User: What surface does this antibody Fv cover on its target, 2,3,4,5-tetrahydropyridine-2,6-dicarboxylate N-acetyltransferase?

Target: MMLSFSGKMPRDEGAVFVAANATVLGDVTLGRGVNIWYGAVLRADEGALILGENSNVQDNAVLHCDPGGQVVLGKNVTVGHSALVHGCTVGDNSLIGMHATILNHAVVGKNCIIGAGALVPEGMVIPDNSVAVGVPARVIKTIRDDQLAHNIENAKAYVEMGRQHAALGSHAEK

Starting design: VH: EVQLLESGGGLVQPGGSLRLSCAASGFRFRLSRISWVRQAPGKGLEWVSAISSKRKNTYYADSVKGRFTISRDNSKNTLYLQMNSLRAEDTAVYYCAKSGFVYDFLAFWGQGTLVTVSS VL: DIQMTQSPSSLSASVGDRVTITCRASQSSEDMFNWYQQKPGKAPKLLIYAAEELASGVPSRFSGSGSGTDFTLTISSLQPEDFATYYCQQDSEDVMTFGQGTKVEIK

This is the structural model for those sequences.
Amino acid sequence: MMLSFSGKMPRDEGAVFVAANATVLGDVTLGRGVNIWYGAVLRADEGALILGENSNVQDNAVLHCDPGGQVVLGKNVTVGHSALVHGCTVGDNSLIGMHATILNHAVVGKNCIIGAGALVPEGMVIPDNSVAVGVPARVIKTIRDDQLAHNIENAKAYVEMGRQHAALGSHAEK
Amino acid sequence: EVQLLESGGGLVQPGGSLRLSCAASGFRFRLSRISWVRQAPGKGLEWVSAISSKRKNTYYADSVKGRFTISRDNSKNTLYLQMNSLRAEDTAVYYCAKSGFVYDFLAFWGQGTLVTVSS
Amino acid sequence: DIQMTQSPSSLSASVGDRVTITCRASQSSEDMFNWYQQKPGKAPKLLIYAAEELASGVPSRFSGSGSGTDFTLTISSLQPEDFATYYCQQDSEDVMTFGQGTKVEIK
Repeated sequence: MMLSFSGKMPRDEGAVFVAANATVLGDVTLGRGVNIWYGAVLRADEGALILGENSNVQDNAVLHCDPGGQVVLGKNVTVGHSALVHGCTVGDNSLIGMHATILNHAVVGKNCIIGAGALVPEGMVIPDNSVAVGVPARVIKTIRDDQLAHNIENAKAYVEMGRQHAALGSHAEK
Repeated sequence: EVQLLESGGGLVQPGGSLRLSCAASGFRFRLSRISWVRQAPGKGLEWVSAISSKRKNTYYADSVKGRFTISRDNSKNTLYLQMNSLRAEDTAVYYCAKSGFVYDFLAFWGQGTLVTVSS
Repeated sequence: DIQMTQSPSSLSASVGDRVTITCRASQSSEDMFNWYQQKPGKAPKLLIYAAEELASGVPSRFSGSGSGTDFTLTISSLQPEDFATYYCQQDSEDVMTFGQGTKVEIK
């Protein structure tokens, strides 16, 4: 559900799916093709959340930031199931593994993989084309071409699946 | 539970051909990168070939390039290795093995199938 | 292709000994460096990934170190179940390369 807060309403610039039980509150921008899954919470009550084209926020994931901060997702970003993305930047084509945590002022570059359950500490910079894992996260290698292709294909698949799930709501109202 | 089961090994003459199969279960086969690794009797491990997920990028060791072809049938959850122009040095146990998405290491291995190239 | 050279190719040791196996890559890579254990008649088993990280269920007597072209596997106190062949492995240019193996035998 889309909620206004302090005079700011989420801006839908072409999202293909927002689950009925997701919470999208305040200064949130949803780019073209964005899809927000079941139970996700995008709470922009103290700052801004900006989601680039074709990005997905999967089931029970959380985007939030501290006062005056922001979350910026590039294009084709995947935020995996139950991930927490807090006050940080995630570049184009990056995949945030399920249950990973990205903390304030961290920068995840373009074309990255953050492994499931990883913790990217405050202020850490993950360079472009990195695979990082662990608690705390450590860059373990450069991304392969086939891993990057998988990230991009995954984002596209979620856009298509989002359209299918959106159609369920339209069908059910009849 | 990930399971990989190789089959199709046997005795073949030099210059002959053989097709190996790897039946897969317990994971999203179509999204997985899968490799063939071989081991000659009493020798070390040699990576042979890999195929990416549904985009079908294929990779080969120099020792088999031009002679072997890796393929997959995602509807049957099966990986194949077509081996042509076989030589005595191709005699080995052939394993299929896979990595997860994030890590490159081969976390899961089949039990292997023996290929013997002999007159 | 990158070549991986292990040293020694074989060794004999007693239970309780400290064992060190080295692996040298022909060129440096930022790709993952791993160690596998293989017992006769069995498929290889991952021991160490990313040069120093223990795989699940691997005893703490195993450790890995190194970077660039030079890597080391250490067994701090050899146990009867550790007699096996050990392989280093690294990716390069979308290929995987194994070392030739180090056989660890009981003395």

Advisor: It covers strands bearing hydrophobic I113, V133 and I140 and basic R138 and K141, a loop carrying R144, and a helix containing D146, Q147 and H150. H: and L: mark the binder's heavy and light chains, each numbered sequentially, and unprefixed residues are the target's. All structures and outcomes here are computed, not measured.

User: What does H:K54V do in CDR-H2?

Advisor: It ranks better and becomes the running best. The lysine has no stable contact, whereas valine packs against A149 on the helix, although H:V102 loses its packing on I113. A compact hydrophobic side chain probably suits that alanine more than a long, charged one does.

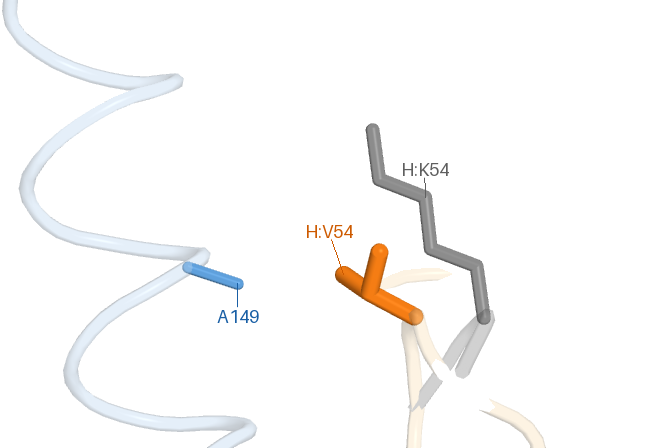
H:K54V beside A149, with the old binder laid onto the new pose, the old side chain gray, the new one orange and target residues blue. In every panel, a dashed line is a polar contact in that particular model; the discussion ignores those that don't recur across predictions.

User: And H:R30H, in CDR-H1?

Advisor: The ranking is about the same, so the running best stands. Neither arginine nor histidine holds a steady contact here. Neighboring H:L31 gains packing against E153, without evident benefit.

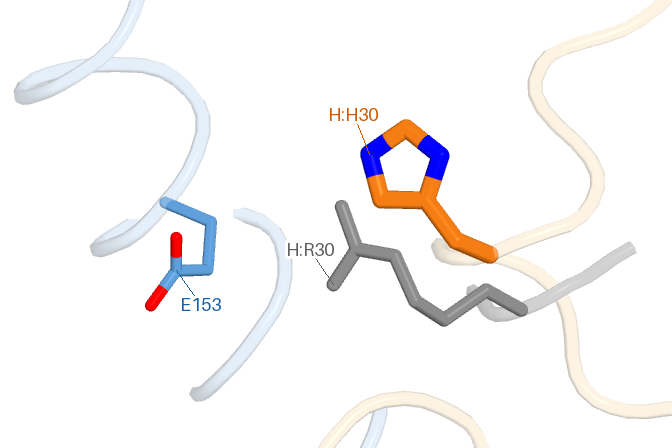
H:R30H with target residue E153.

User: What about H:S52E with H:V54I, both in CDR-H2?

Advisor: The calculation favors the pair, and both are carried forward. Like the serine, H:E52 packs on D146, but it adds a salt bridge to R144 at the price of lying near D146's like charge. The larger H:I54 extends its packing from A149 to D146 and H150, and makes a backbone hydrogen bond with D146. H:S53 and H:R55 also gain hydrogen bonds to D146. The loop appears to fit the helix more fully, though the credit cannot be divided.

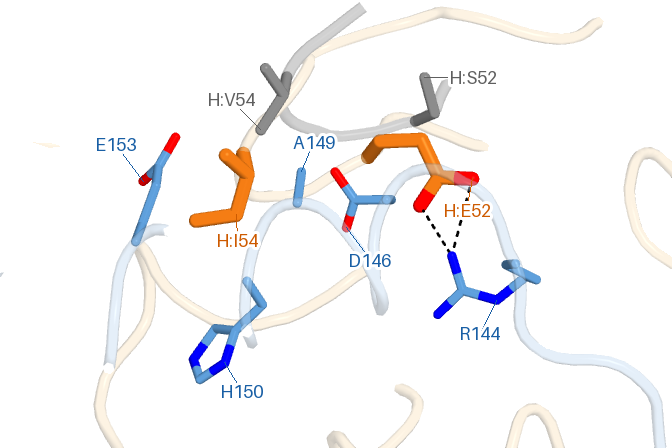
H:V54I and H:S52E with R144, D146, A149, H150 and E153.

User: How does H:F101L in CDR-H3 fare alongside L:A50I in CDR-L2?

Advisor: This step ranks worse and is dropped. The phenylalanine packs against I113, Q147 and H150, while leucine keeps only the H150 packing and the backbone hydrogen bond with Q147. L:I50 makes the same backbone hydrogen bond with R138 as the alanine. The pose shifts, and H:E52 loses its salt bridge. Removing the broad aromatic ring is a plausible cause, but neither change is tested alone.

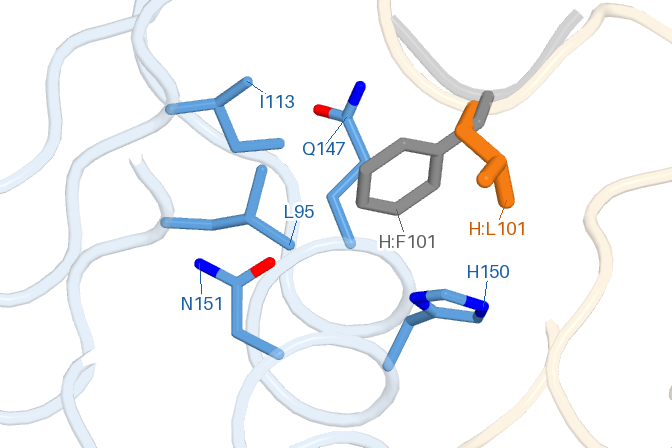
H:F101L with L95, I113, Q147, H150 and N151.

User: Suppose H:I54V is combined with L:E52T in CDR-L2?

Advisor: The calculation finds little difference, and the running best stays. In a shifted pose, valine packs on D145 in place of isoleucine's contacts with D146, A149 and H150. Threonine gives up the glutamate's salt bridge and packing with R138. H:L31 gains packing on A149 and E153, which may offset those losses.

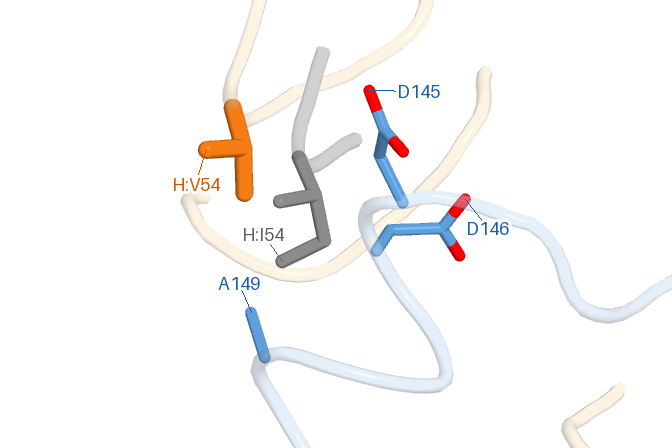
H:I54V with D145, D146 and A149, the old binder laid onto the new pose.

User: What happens with H:S99T in CDR-H3?

Advisor: It is disfavored and left behind. Neither residue has a lasting target contact, but H:F101 stops packing on Q147. Threonine's extra methyl group may disturb the loop from within.

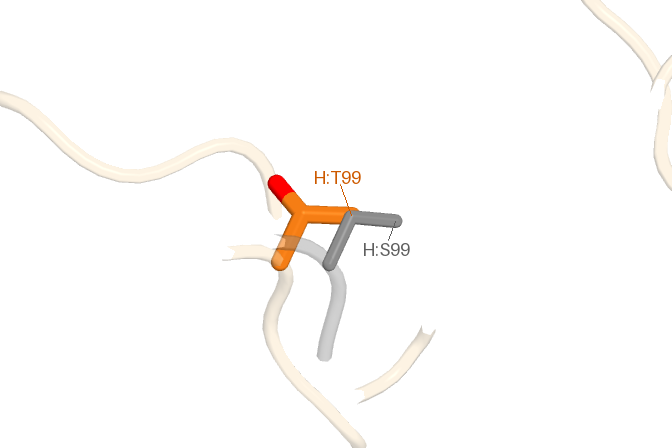
H:S99T, with no target residue close enough to be drawn.

User: How about L:M32H in CDR-L1 with L:E93P in CDR-L3?

Advisor: Together they rank better and give a new running best. Methionine's packing on I140 gives way to a hydrogen bond from histidine to that residue's backbone, a polar partner that the strand can offer despite its hydrophobic side chain. The glutamate only grazes R144, and proline has no steady contact.

The pose also moves. H:L31 now packs on A149 and E153, while H:E52 loses its bridge to R144 and lies near D145 instead of D146. H:R33 no longer has its positive charge close to that of R144. Either change, or the repositioning, could account for the gain.

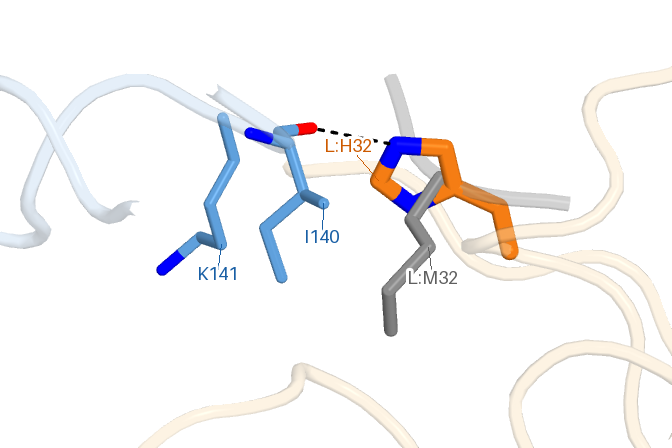
L:M32H with I140 and K141.

User: What comes of H:E52N together with L:D94F in CDR-L3?

Advisor: The pair ranks far worse and is discarded. Beforehand, H:E52 sits near the like charge of D145, and L:D94 has no stable contact. The variant cannot be placed on the target with confidence, so there are no new contacts to interpret.

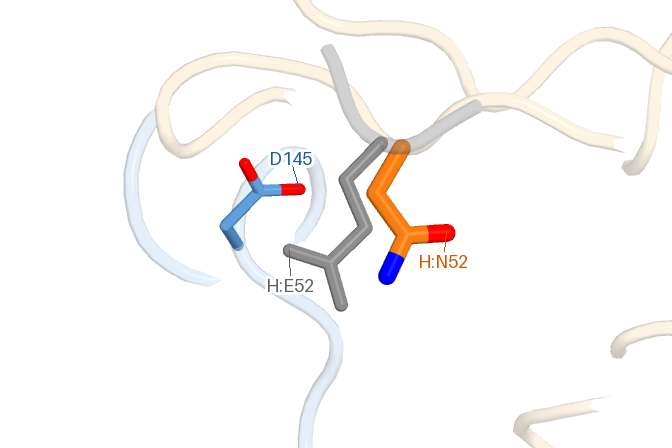
H:E52N with D145, the variant laid onto the earlier design's pose.

User: And H:I54V paired with L:D31E in CDR-L1?

Advisor: The calculation disfavors this step, so neither change is kept. Valine preserves isoleucine's packing and backbone hydrogen bond with D145 but no longer reaches A149. The longer glutamate retains aspartate's salt bridge to R138 and packing on I140, yet loses the packing on R138. Both substitutions are conservative and both shed packing, so either could be responsible.

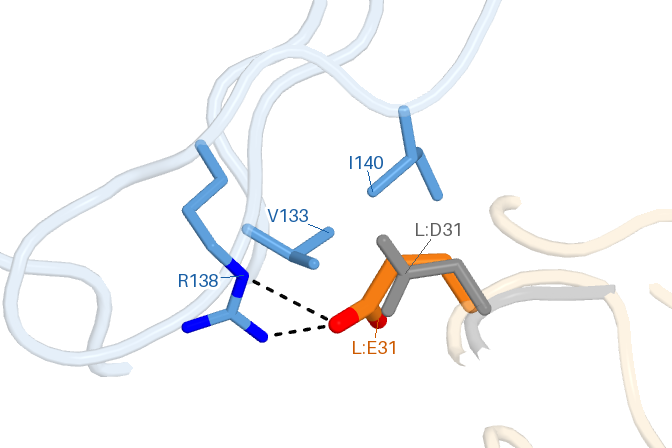
L:D31E with V133, R138 and I140.

User: What do H:S32P and H:R33L do in CDR-H1?

Advisor: They rank far worse, leaving the running best in place. Serine just brushes D146, and proline makes only glancing contact with R144, D146 and Q147. Leucine scarcely meets R144, against which the arginine packs. The pose shifts, and H:L31 comes away from A149 and E153. Proline's restricted backbone or the loss of arginine's reach may unsettle the loop.

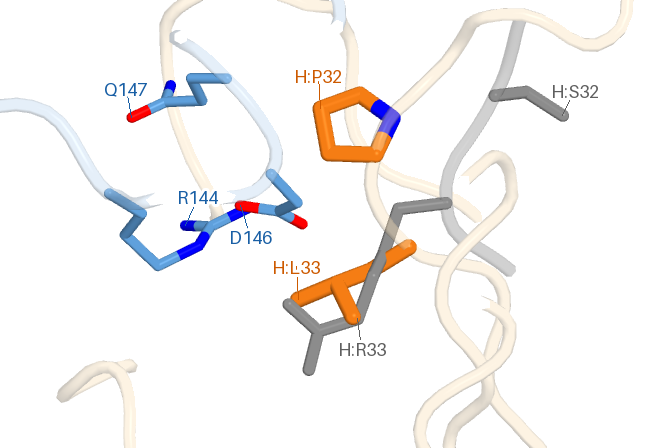
H:R33L and H:S32P with R144, D146 and Q147, the old binder laid onto the new pose.

User: Where does H:R55S, in CDR-H2, come out?

Advisor: It ranks worse and is not adopted. The arginine makes a backbone hydrogen bond with D145, which serine hardly touches. Backbone hydrogen bonds also disappear between H:I54 and D145 and between H:Y103 and R144. Arginine may help position the loop at this acidic end of the helix, even without a salt bridge.

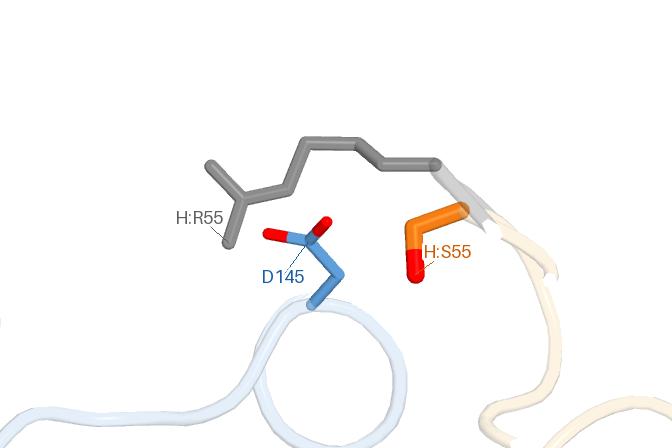
H:R55S with D145.

User: What about H:E52N by itself?

Advisor: It is strongly disfavored, so the glutamate stays. Locally the swap looks attractive, since asparagine replaces a like-charge encounter with a hydrogen bond to D145 and packs on D146. However, H:I54 loses its packing and hydrogen bond with D145, H:L31 leaves A149, and H:R33 again brings its charge near R144. The glutamate may support the wider arrangement, perhaps by balancing nearby positive charges. This change alone could also explain the poor result with L:D94F.

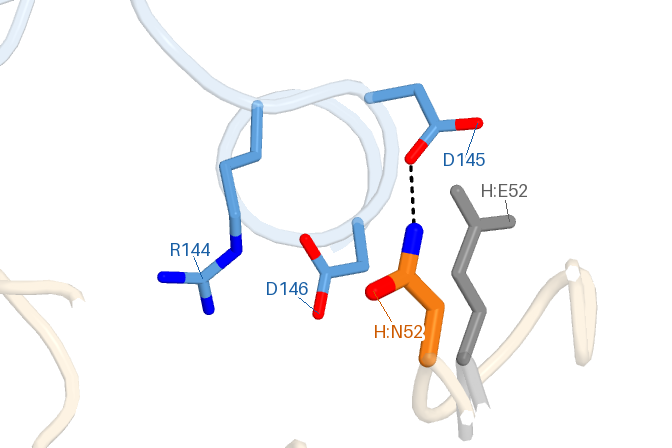
H:E52N with R144, D145 and D146, the old binder laid onto the new pose.

User: How does the design take H:R28K in CDR-H1 with H:S99D in CDR-H3?

Advisor: It ranks far worse, and both changes are set aside. The original arginine lightly touches H150 and E153, and the serine skims R144. No reliable pose emerges for the variant, so contacts cannot explain the drop. Given the threonine result, H:S99 may be hard to replace, but the lysine could contribute too.

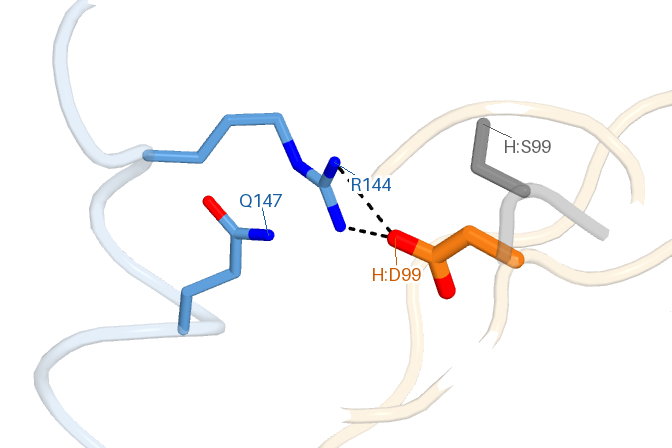
H:S99D with R144 and Q147.

User: And H:S32T in CDR-H1?

Advisor: The calculation disfavors it, and the serine remains. Both residues only graze D146, but with threonine, H:F101 and H:Y103 lose their backbone hydrogen bonds with R144. The added branch may nudge CDR-H3 out of position.

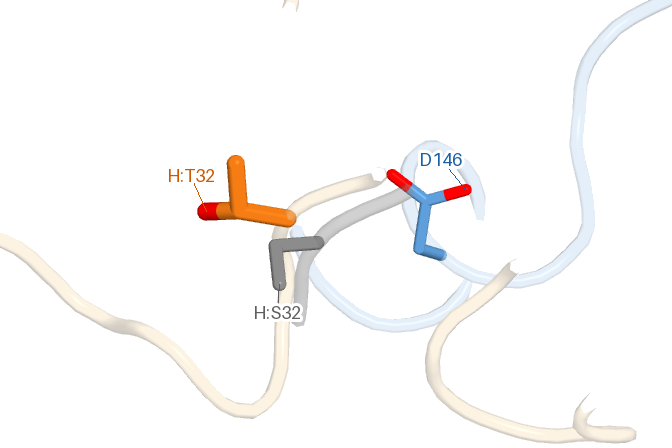
H:S32T with D146.

User: Which design is best overall?

Advisor: It is the one carrying H:S52E, H:K54I, L:M32H and L:E93P. It ranks far better than the start, and its predicted interface is moderately confident.

Final design: VH: EVQLLESGGGLVQPGGSLRLSCAASGFRFRLSRISWVRQAPGKGLEWVSAIESIRKNTYYADSVKGRFTISRDNSKNTLYLQMNSLRAEDTAVYYCAKSGFVYDFLAFWGQGTLVTVSS VL: DIQMTQSPSSLSASVGDRVTITCRASQSSEDHFNWYQQKPGKAPKLLIYAAEELASGVPSRFSGSGSGTDFTLTISSLQPEDFATYYCQQDSPDVMTFGQGTKVEIK

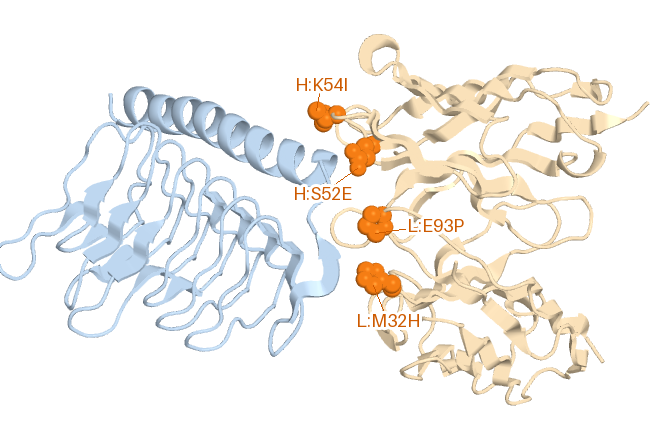
The whole final complex, with the target pale blue, the binder pale orange and side chains that differ from the start as orange spheres.

User: So what does this target want from a binder?

Advisor: The predictions favor a design centered on CDR-H3. Aromatic H:F101 covers I113, Q147 and H150, aromatic H:Y103 covers V133 and I140, and acidic H:D104 pairs with K141 and R144. Backbone hydrogen bonds tie this loop to R144 and Q147. Of these residues only H:F101 is varied, so the case for the others rests on modelled contacts.

Along the helix, the favored design places hydrophobic H:L31 and H:I54 against A149, pairs basic H:R30 with E153, and hydrogen-bonds CDR-H2 to D145. On the strands, it offers acidic L:D31 to R138 and polar L:H32 to the backbone of I140.

The predictions argue against enlarging the small serines H:S32 and H:S99, shortening H:R55 to serine, and especially replacing H:E52 with asparagine. Paired changes also suggest caution about shrinking H:F101 or H:R33. Residues with little direct contact can matter here, and a better-looking local contact is disfavored when the surrounding loops lose theirs.